# Antibody substitutions against a glutathione S-transferase-like protein

An arginine on a surface loop of the target, a glutathione S-transferase-like protein from Gammaproteobacteria, meets both chains of the starting antibody Fv. The site around it includes a neighbouring phenylalanine, a proline on another loop and one face of a helix.

Target sequence: MSNLFQNLTTQSVTLYYSPTCGYCYRVLNAIEAMNLKIATENIRFNNEARVELYKGGGKTQVPALRIKDAEGKIHWMYESLDIIEFLETQFTSPTA

Starting antibody: VH: EVTLKESGPALVKPTQTLTLTCTFSGFSLSELMVEMGWIRQPPGKALEWLANILWRDKKAYNPSLKNRLTISKDTSKNQVVLTMTNMDPVDTATYYCARWDYDGSAVWGQGTMVTVSS VL: DIQMTQSPSSLSASVGDRVTITCLASEDIDNYLAWYQQKPGKAPKLLIYAADNLESGVPSRFSGSGSGTDYTLTISSLQPEDFATYYCQQYYITPFTFGGGTKVEIK

Here is the predicted structure of the unmutated complex.
Amino acid sequence: MSNLFQNLTTQSVTLYYSPTCGYCYRVLNAIEAMNLKIATENIRFNNEARVELYKGGGKTQVPALRIKDAEGKIHWMYESLDIIEFLETQFTSPTA
Amino acid sequence: EVTLKESGPALVKPTQTLTLTCTFSGFSLSELMVEMGWIRQPPGKALEWLANILWRDKKAYNPSLKNRLTISKDTSKNQVVLTMTNMDPVDTATYYCARWDYDGSAVWGQGTMVTVSS
Amino acid sequence: DIQMTQSPSSLSASVGDRVTITCLASEDIDNYLAWYQQKPGKAPKLLIYAADNLESGVPSRFSGSGSGTDYTLTISSLQPEDFATYYCQQYYITPFTFGGGTKVEIK
């Protein structure tokens, strides 16, 4: 992961998901197993979230992690396994 | 095995409030990404979605009926409840409850016929 | 709101025929589309979810295809138990909406 994401807290990230999405289930299940409290946006119930997701990546692909870096810039991470690895590295490391 | 059963009055007078209960077994409303909801079908007509409730108590309503609908859950009783105010004869329909899981698989109840008549 | 236009509204077919039913969404629904079968007096039964995934226990003669706004249900060899009304439904965004239905009748 790049140094852009130093000093993040769980308040710096939001998971965008849909209820009928197996890859989203994988991420949400991993978040529960890591005992993390991560904000979520359900794009099926929240059209504003769906529009924001589209603007970020040109499509409404879920799962997607919205990451706000220390400078306030918004980054989007896709792919369920990459998101899980990122969350694990950032918030469950032995030094955390 | 997942099962769902709708219950409520078969006959309602115009202007009254309808309360329907979906009692289910084989899963819990606290399970991750479980979603339940209500759909109706007037006799001989197409299906119409009414409301959904998600495992974290997020709710959505059909906007054409939004001011008339309330969906709630009672996890301890394995129940989801739909309330619909100001019933009219055009609301005569079979009312179904259904449950979806995270992959899109669905189970429906058998339905309950509600007639709205003087 | 996403409108679902289903065609034909009815059709007559014989046992063994190949049957094709189409469903057009008014905007891209990204394969969040289900197909239901309904027999008189019964609840709808899910056949296909996510445009092309066969629900467990559904015979392999049923298949779904399509993407974007254009979706198709195919019954490769119609059986006597397949005479029913078929509905498509989008679940991409609320309000969830159904097609008007296709009644498949015996010829």
């Amino acid at each position: 992961m790049s140094n852009l994401f130093q000093n993040l807290t769980t308040q710096s990230v939001t998971l965008y998901y849909s209820p009928t999405c197996g890859y989203c289930y994988r991420v949400l299940n991993a978040i529960e197993a890591m005992n993390l409290k991560i904000a979520t946006e359900n794009i099926r119930f929240n059209n504003e979230a769906r529009v924001e997701l589209y603007k970020g990546g040109g499509k409404t692909q879920v799962p997607a992690l919205r990451i706000k870096d220390a400078e306030g810039k918004i980054h989007w991470m896709y792919e369920s396994l990459d998101i899980i690895e990122f969350l694990e590295t950032q918030f469950t490391s032995p030094t955390a | 095995e997942v099962t769902l059963k709708e219950s409520g009055p078969a006959l309602v007078k115009p202007t009254q409030t309808l309360t329907l209960t979906c009692t289910f077994s084989g899963f819990s409303l606290s399970e991750l990404m479980v979603e339940m909801g209500w759909i109706r079908q007037p006799p001989g007509k197409a299906l119409e979605w009414l409301a959904n409730i998600l495992w974290r108590d997020k709710k959505a309503y059909n906007p054409s009926l939004k001011n008339r609908l309330t969906i709630s859950k009672d996890t301890s009783k394995n129940q989801v409840v739909l309330t619909m105010t100001n019933m009219d004869p055009v609301d005569t329909a079979t009312y179904y409850c259904a449950r979806w899981d995270y992959d899109g698989s669905a189970v429906w109840g058998q339905g309950t016929m509600v007639t709205v008549s003087s | 709101d996403i409108q679902m236009t289903q065609s034909p509204s009815s059709l007559s077919a014989s046992v063994g025929d190949r049957v094709t039913i189409t469903c057009l969404a008014s905007e891209d629904i990204d394969n969040y589309l289900a197909w239901y079968q309904q027999k008189p007096g019964k609840a709808p039964k899910l056949l296909i979810y996510a445009a092309d995934n066969l629900e467990s226990g559904v015979p392999s003669r049923f298949s779904g295809s399509g993407s974007g706004t254009d979706y198709t249900l195919t019954i490769s060899s119609l059986q006597p138990e397949d005479f029913a009304t078929y509905y498509c439904q989008q679940y991409y965004i609320t309000p969830f909406t159904f097609g008007g239905g296709t009644k498949v009748e015996i010829k």

All structures and effects described here are computed predictions, with no experiment behind them. Residues are numbered sequentially along each chain. Each mutant is compared with the baseline, the best design up to that point.

## 1. Light-chain Ile93

Aspartate in place of light-chain Ile93 is predicted to weaken binding greatly. In CDR-L3, the isoleucine rests against the target's Asn47 and Arg50. An acid might seem a natural partner for that arginine, but it probably sacrifices useful nonpolar contact. The mutant has no reliable modelled pose in which to check this.

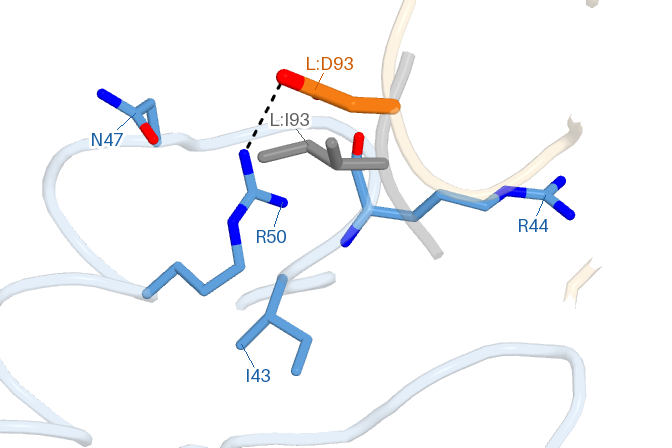
Aspartate (orange) in place of light-chain Ile93 (gray), with target Arg44, Asn47 and Arg50 in blue. Throughout, dashed lines are the polar contacts of just the one model drawn; the description keeps to bonds found in a majority of the models.

## 2. Heavy-chain Lys58 and light-chain Tyr92

With tyrosine in place of heavy-chain Lys58 and aspartate in place of light-chain Tyr92, predicted affinity is lower. The original lysine lies along target Phe45, while the original tyrosine leans on target Arg50 and hydrogen-bonds to it. The new arrangement is uncertain, and the loss cannot be assigned to either substitution alone.

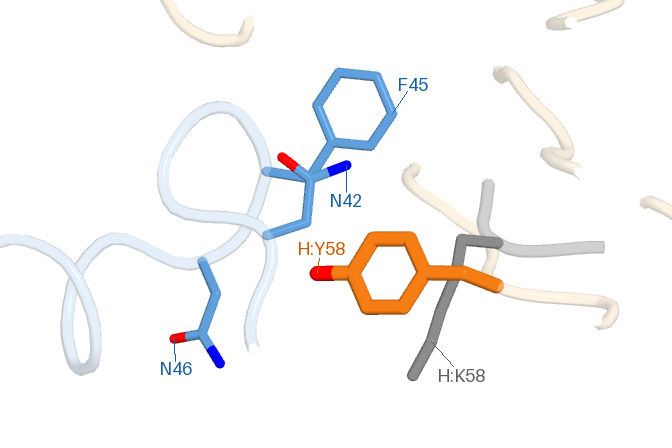
Tyrosine in place of heavy-chain Lys58, with target Asn42, Phe45 and Asn46.

## 3. Heavy-chain Leu32 and Lys59

Phenylalanine in place of heavy-chain Leu32, together with aspartate in place of heavy-chain Lys59, is predicted to weaken binding. The CDR-H1 leucine fits against Tyr25, Leu28 and Asn29 on the target helix, whereas the lysine only grazes target Phe45. Crowding at the helix is plausible, but the mutant cannot be placed reliably, and the charge reversal could also contribute.

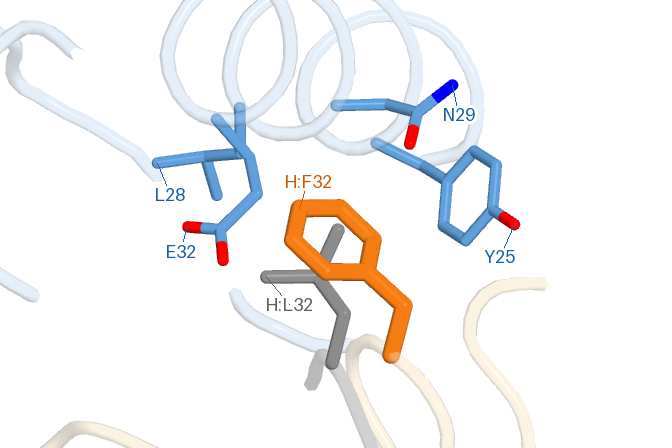
Phenylalanine in place of heavy-chain Leu32, with target Tyr25, Leu28 and Asn29.

## 4. Heavy-chain Met33

Predicted binding is much weaker with tyrosine in place of heavy-chain Met33. This CDR-H1 methionine nestles among target Pro19, Cys24, Tyr25 and Leu28, where loop meets helix. No dependable pose emerges for the mutant, but a rigid ring probably cannot follow a recess that suits a flexible, unbranched side chain.

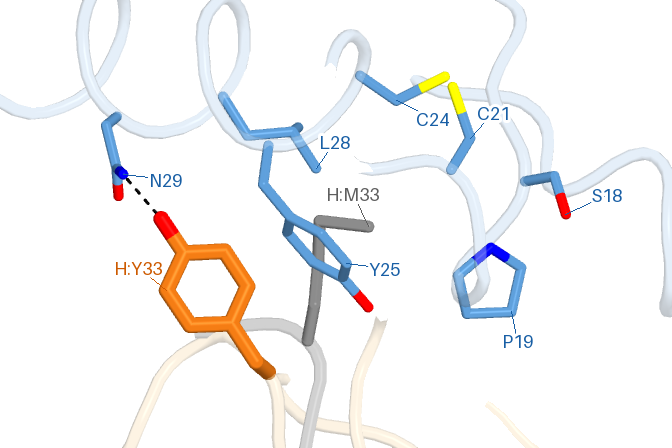
Tyrosine in place of heavy-chain Met33, with target Pro19, Cys24, Tyr25 and Leu28.

## 5. Heavy-chain Tyr102

Glycine in place of heavy-chain Tyr102 sharply lowers predicted affinity. The CDR-H3 tyrosine forms a backbone-to-backbone hydrogen bond with target Cys21 and covers target Gly22 and Tyr25. Glycine could in principle keep that bond, but it removes the ring and may loosen the loop. How this mutant sits is unresolved.

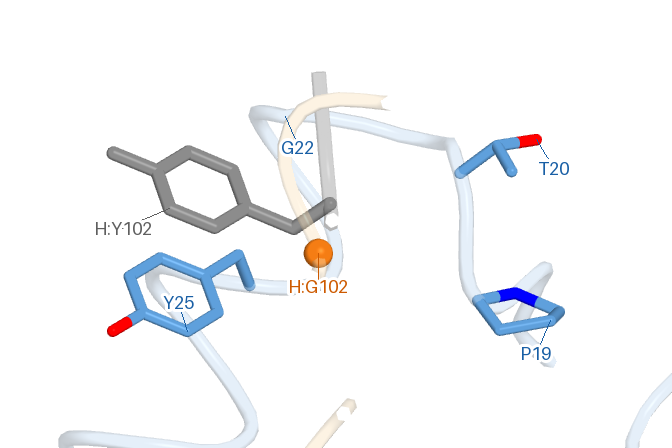
Glycine in place of heavy-chain Tyr102, with target Pro19, Thr20, Gly22 and Tyr25.

## 6. Heavy-chain Tyr102

Methionine in place of heavy-chain Tyr102 is predicted to weaken binding. Its contacts are uncertain, but the penalty is milder than with glycine. A long nonpolar side chain may replace part of what the ring offers target Gly22 and Tyr25.

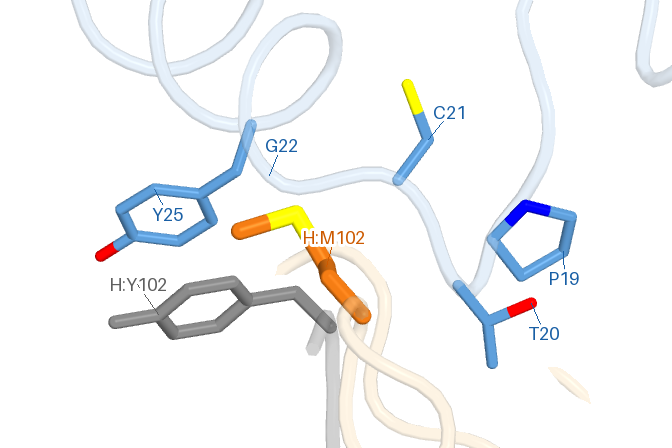
Methionine in place of heavy-chain Tyr102, laid onto the baseline pose, with target Cys21, Gly22 and Tyr25.

## 7. Heavy-chain Arg56

Asparagine in place of heavy-chain Arg56 is predicted to strengthen binding greatly. The CDR-H2 arginine hydrogen-bonds to target Thr40, and the asparagine bonds instead to target Tyr17, another strand residue. Nearby, heavy-chain Leu54 gains contact with target Phe45, suggesting that the short, neutral amide lets the loop settle more snugly. This mutant becomes the baseline.

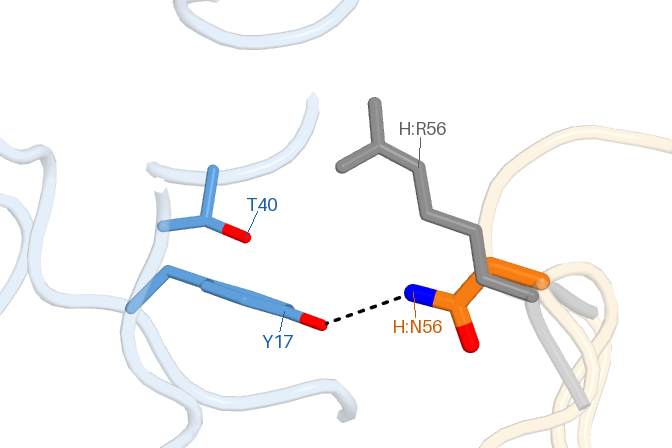
Asparagine in place of heavy-chain Arg56, with target Tyr17 and Thr40.

## 8. Heavy-chain Trp55

With valine in place of heavy-chain Trp55, predicted affinity is far lower. The tryptophan in CDR-H2 lies against target Tyr17. Valine is also hydrophobic but is probably too short to supply the same broad contact, although its placement cannot be established.

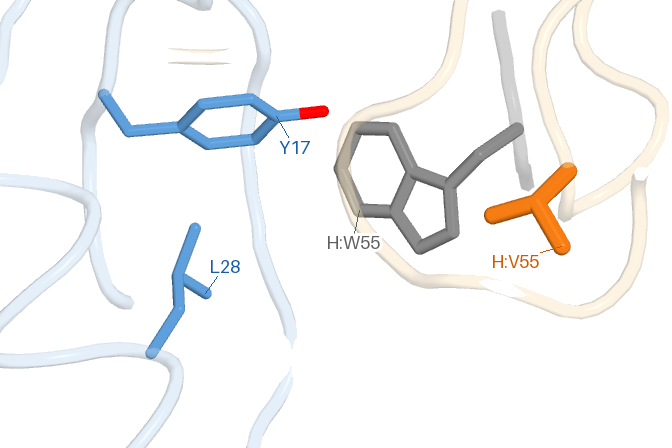
Valine in place of heavy-chain Trp55, with target Tyr17 and Leu28.

## 9. Heavy-chain Leu54

Tryptophan in place of heavy-chain Leu54 makes predicted binding much weaker. The leucine touches both Pro19 and Phe45, bridging separate loops of the target. The mutant yields no trustworthy structure, but an indole is plausibly too large for the space between them.

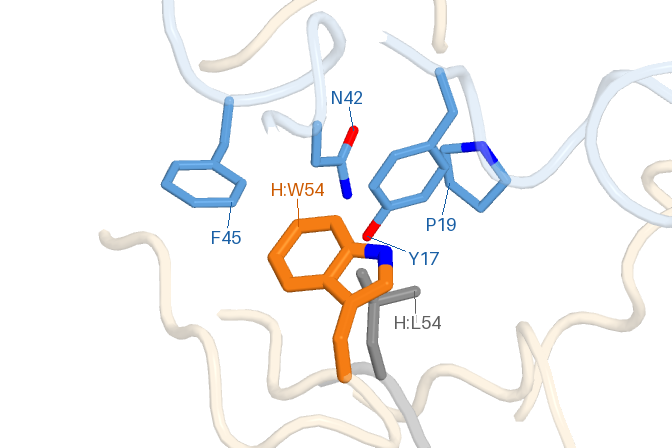
Tryptophan in place of heavy-chain Leu54, with target Tyr17, Pro19, Asn42 and Phe45.

## 10. Heavy-chain Leu32

Predicted affinity is much lower with tyrosine in place of heavy-chain Leu32. The tyrosine still meets target Tyr25 and Leu28 but loses the leucine's contact with target Asn29. That modest difference hardly explains so large a drop. Taken with mutant 3, it suggests that this helix face accommodates a compact aliphatic group better than a ring.

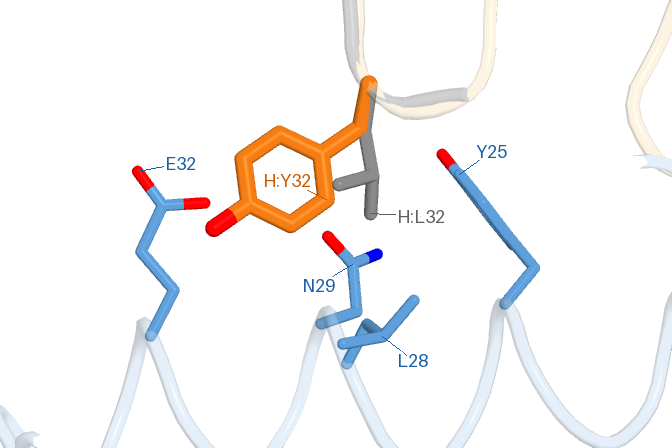
Tyrosine in place of heavy-chain Leu32, with target Tyr25, Leu28, Asn29 and Glu32.

## 11. Heavy-chain Met33

Glutamine in place of heavy-chain Met33 is predicted to weaken binding severely. Glutamine resembles methionine in length and flexibility, but it would bring a polar amide into the largely nonpolar recess around target Pro19, Cys24, Tyr25 and Leu28. Neither this mutant nor mutant 4 has a reliable pose, yet together they suggest that both shape and hydrophobicity matter here.

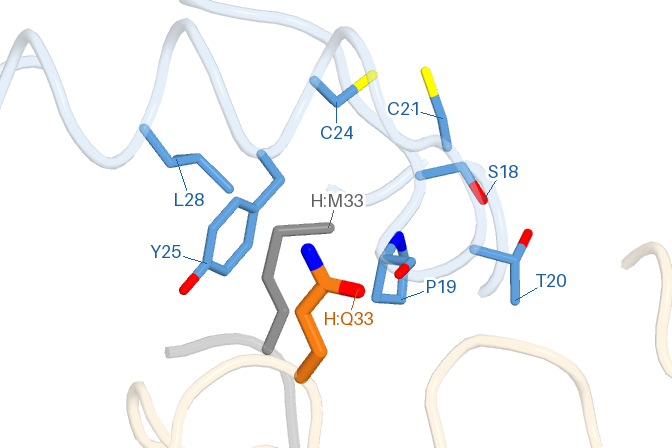
Glutamine in place of heavy-chain Met33, with target Pro19, Cys24, Tyr25 and Leu28.

## 12. Heavy-chain Lys58

With glutamate in place of heavy-chain Lys58, predicted binding is stronger. The CDR-H2 lysine simply rests on target Phe45. Glutamate keeps that contact, lies against target Asn42 and hydrogen-bonds to both Tyr17 and Asn42. The gain probably comes from offering an acceptor to the target's hydroxyl and amide donors. The substitution joins heavy-chain Asn56 in the baseline.

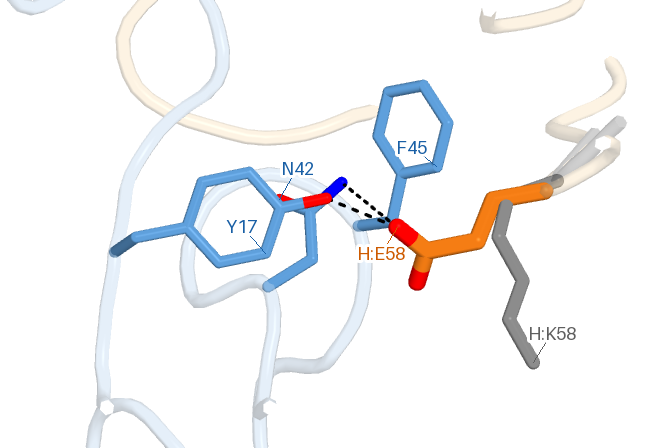
Glutamate in place of heavy-chain Lys58, with target Tyr17, Asn42 and Phe45.

## 13. Heavy-chain Glu35 and light-chain Thr94

Isoleucine in place of heavy-chain Glu35, combined with alanine in place of light-chain Thr94, gives higher predicted affinity. The glutamate's salt bridge to target Arg44 disappears, and the isoleucine contacts target Pro19 instead. The alanine retains the threonine's backbone hydrogen bond to target Arg44 but no longer reaches Phe45.

Elsewhere, heavy-chain Asn52 now touches target Phe45, heavy-chain Tyr102 settles against target Cys21, and light-chain Tyr32 meets target Arg44. Heavy-chain Glu58 loses its hydrogen bond to target Asn42. Closer packing may outweigh the lost polar interactions, though neither substitution can be credited separately. Both are carried into the baseline.

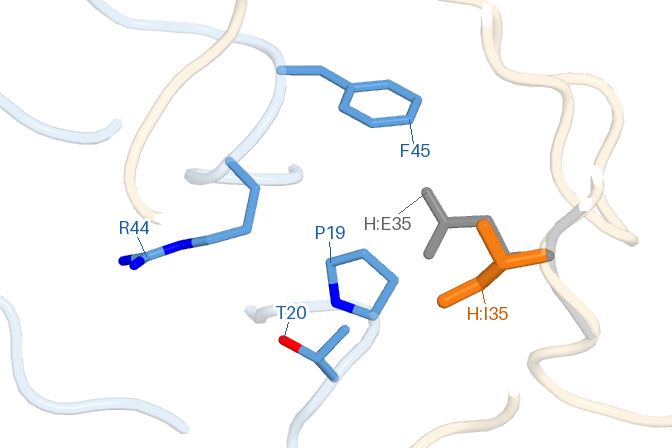
Isoleucine in place of heavy-chain Glu35, with target Pro19, Thr20, Arg44 and Phe45.

## 14. Light-chain Tyr91

Glutamine in place of light-chain Tyr91 leaves predicted binding about the same. The CDR-L3 tyrosine sits against target Thr20, whereas the glutamine only brushes target Arg44. Heavy-chain Tyr102 also loses its packing against target Cys21, and light-chain Tyr92 its hydrogen bond to target Arg50. These contacts appear to contribute little, and the baseline keeps the tyrosine.

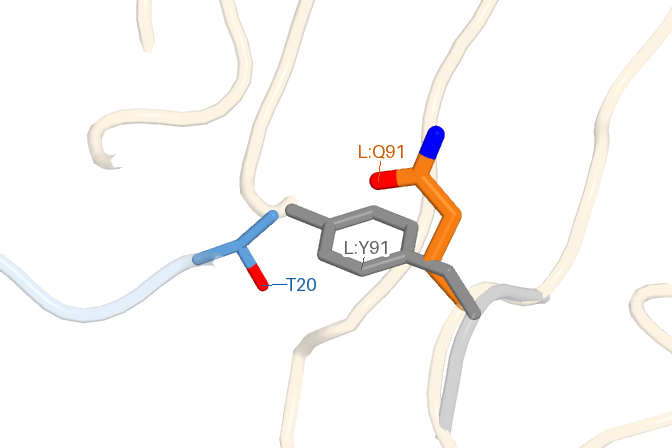
Glutamine in place of light-chain Tyr91, with target Thr20.

## 15. Heavy-chain Tyr102

On the current baseline, methionine in place of heavy-chain Tyr102 lowers predicted affinity, as it does in mutant 6. The backbone hydrogen bond to target Cys21 and the contact with target Tyr25 survive, but packing against Cys21 and Gly22 is lost. Heavy-chain Met33 also loses touch with target Cys24. A flat ring seems to cover the start of the helix better than a slender chain.

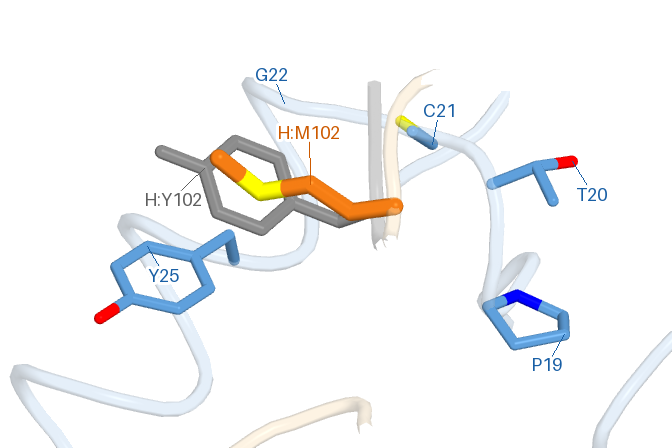
Methionine in place of heavy-chain Tyr102, with target Cys21, Gly22 and Tyr25.

## 16. Light-chain Tyr92

Predicted affinity is essentially unchanged with aspartate in place of light-chain Tyr92. The tyrosine lies against target Arg44 and Arg50 and hydrogen-bonds to each. Aspartate forms salt bridges and backbone hydrogen bonds with both, while heavy-chain Tyr102 gains contact with target Thr20. Charge pairing may just offset the lost ring and the cost of desolvating an acid, and the substitution is not kept. This hints that the tyrosine at heavy-chain position 58 is the liability in mutant 2, although the baselines differ.

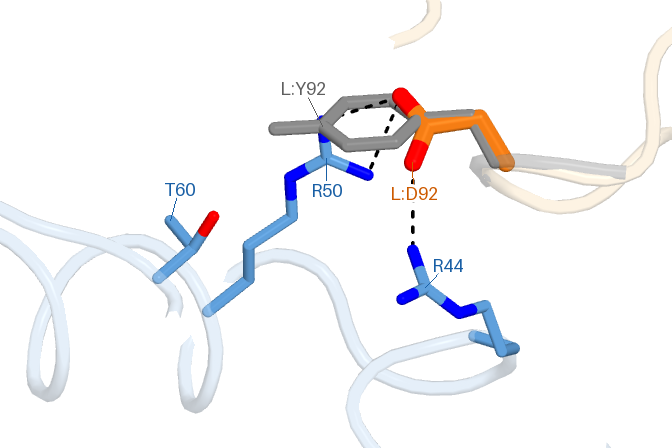
Aspartate in place of light-chain Tyr92, with target Arg44, Arg50 and Thr60.

## The best design

Mutant 13 ranks highest, with much stronger predicted binding than the starting antibody. It carries heavy-chain Ile35, Asn56 and Glu58 and light-chain Ala94.

Its sequence: VH: EVTLKESGPALVKPTQTLTLTCTFSGFSLSELMVIMGWIRQPPGKALEWLANILWNDEKAYNPSLKNRLTISKDTSKNQVVLTMTNMDPVDTATYYCARWDYDGSAVWGQGTMVTVSS VL: DIQMTQSPSSLSASVGDRVTITCLASEDIDNYLAWYQQKPGKAPKLLIYAADNLESGVPSRFSGSGSGTDYTLTISSLQPEDFATYYCQQYYIAPFTFGGGTKVEIK

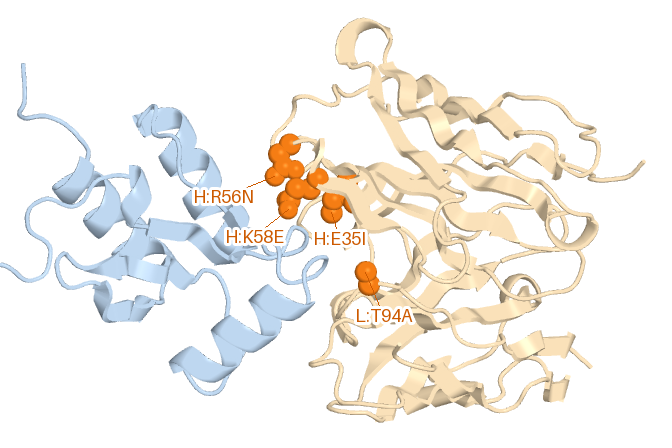
The whole final complex, with the target in pale blue, the antibody in pale orange and the side chains that differ from the start as orange spheres.

## What this target wants

The predictions favor a closely fitted hydrophobic surface on the heavy chain. Heavy-chain Leu32 and Met33 supply aliphatic and flexible nonpolar side chains for the target helix and its adjoining recess, and heavy-chain Leu54 fits between target Pro19 and Phe45. Large aromatics are preferred at heavy-chain Trp55, against target Tyr17, and at heavy-chain Tyr102, over the start of the helix. Light-chain position 93 fares much better as isoleucine than as aspartate.

Near target Tyr17, the predictions favor asparagine and glutamate at heavy-chain positions 56 and 58 over long, positively charged residues. Heavy-chain Ile35 and light-chain Ala94 are favored as a pair, while light-chain positions 91 and 92 tolerate glutamine and aspartate respectively.

The changes to avoid are rings at heavy-chain positions 32, 33 and 54, a polar amide at heavy-chain position 33, and loss of the aromatics at heavy-chain positions 55 and 102. Salt bridges to the target's arginines bring no evident predicted advantage in this series, so they are a poor reason to give up a good nonpolar fit.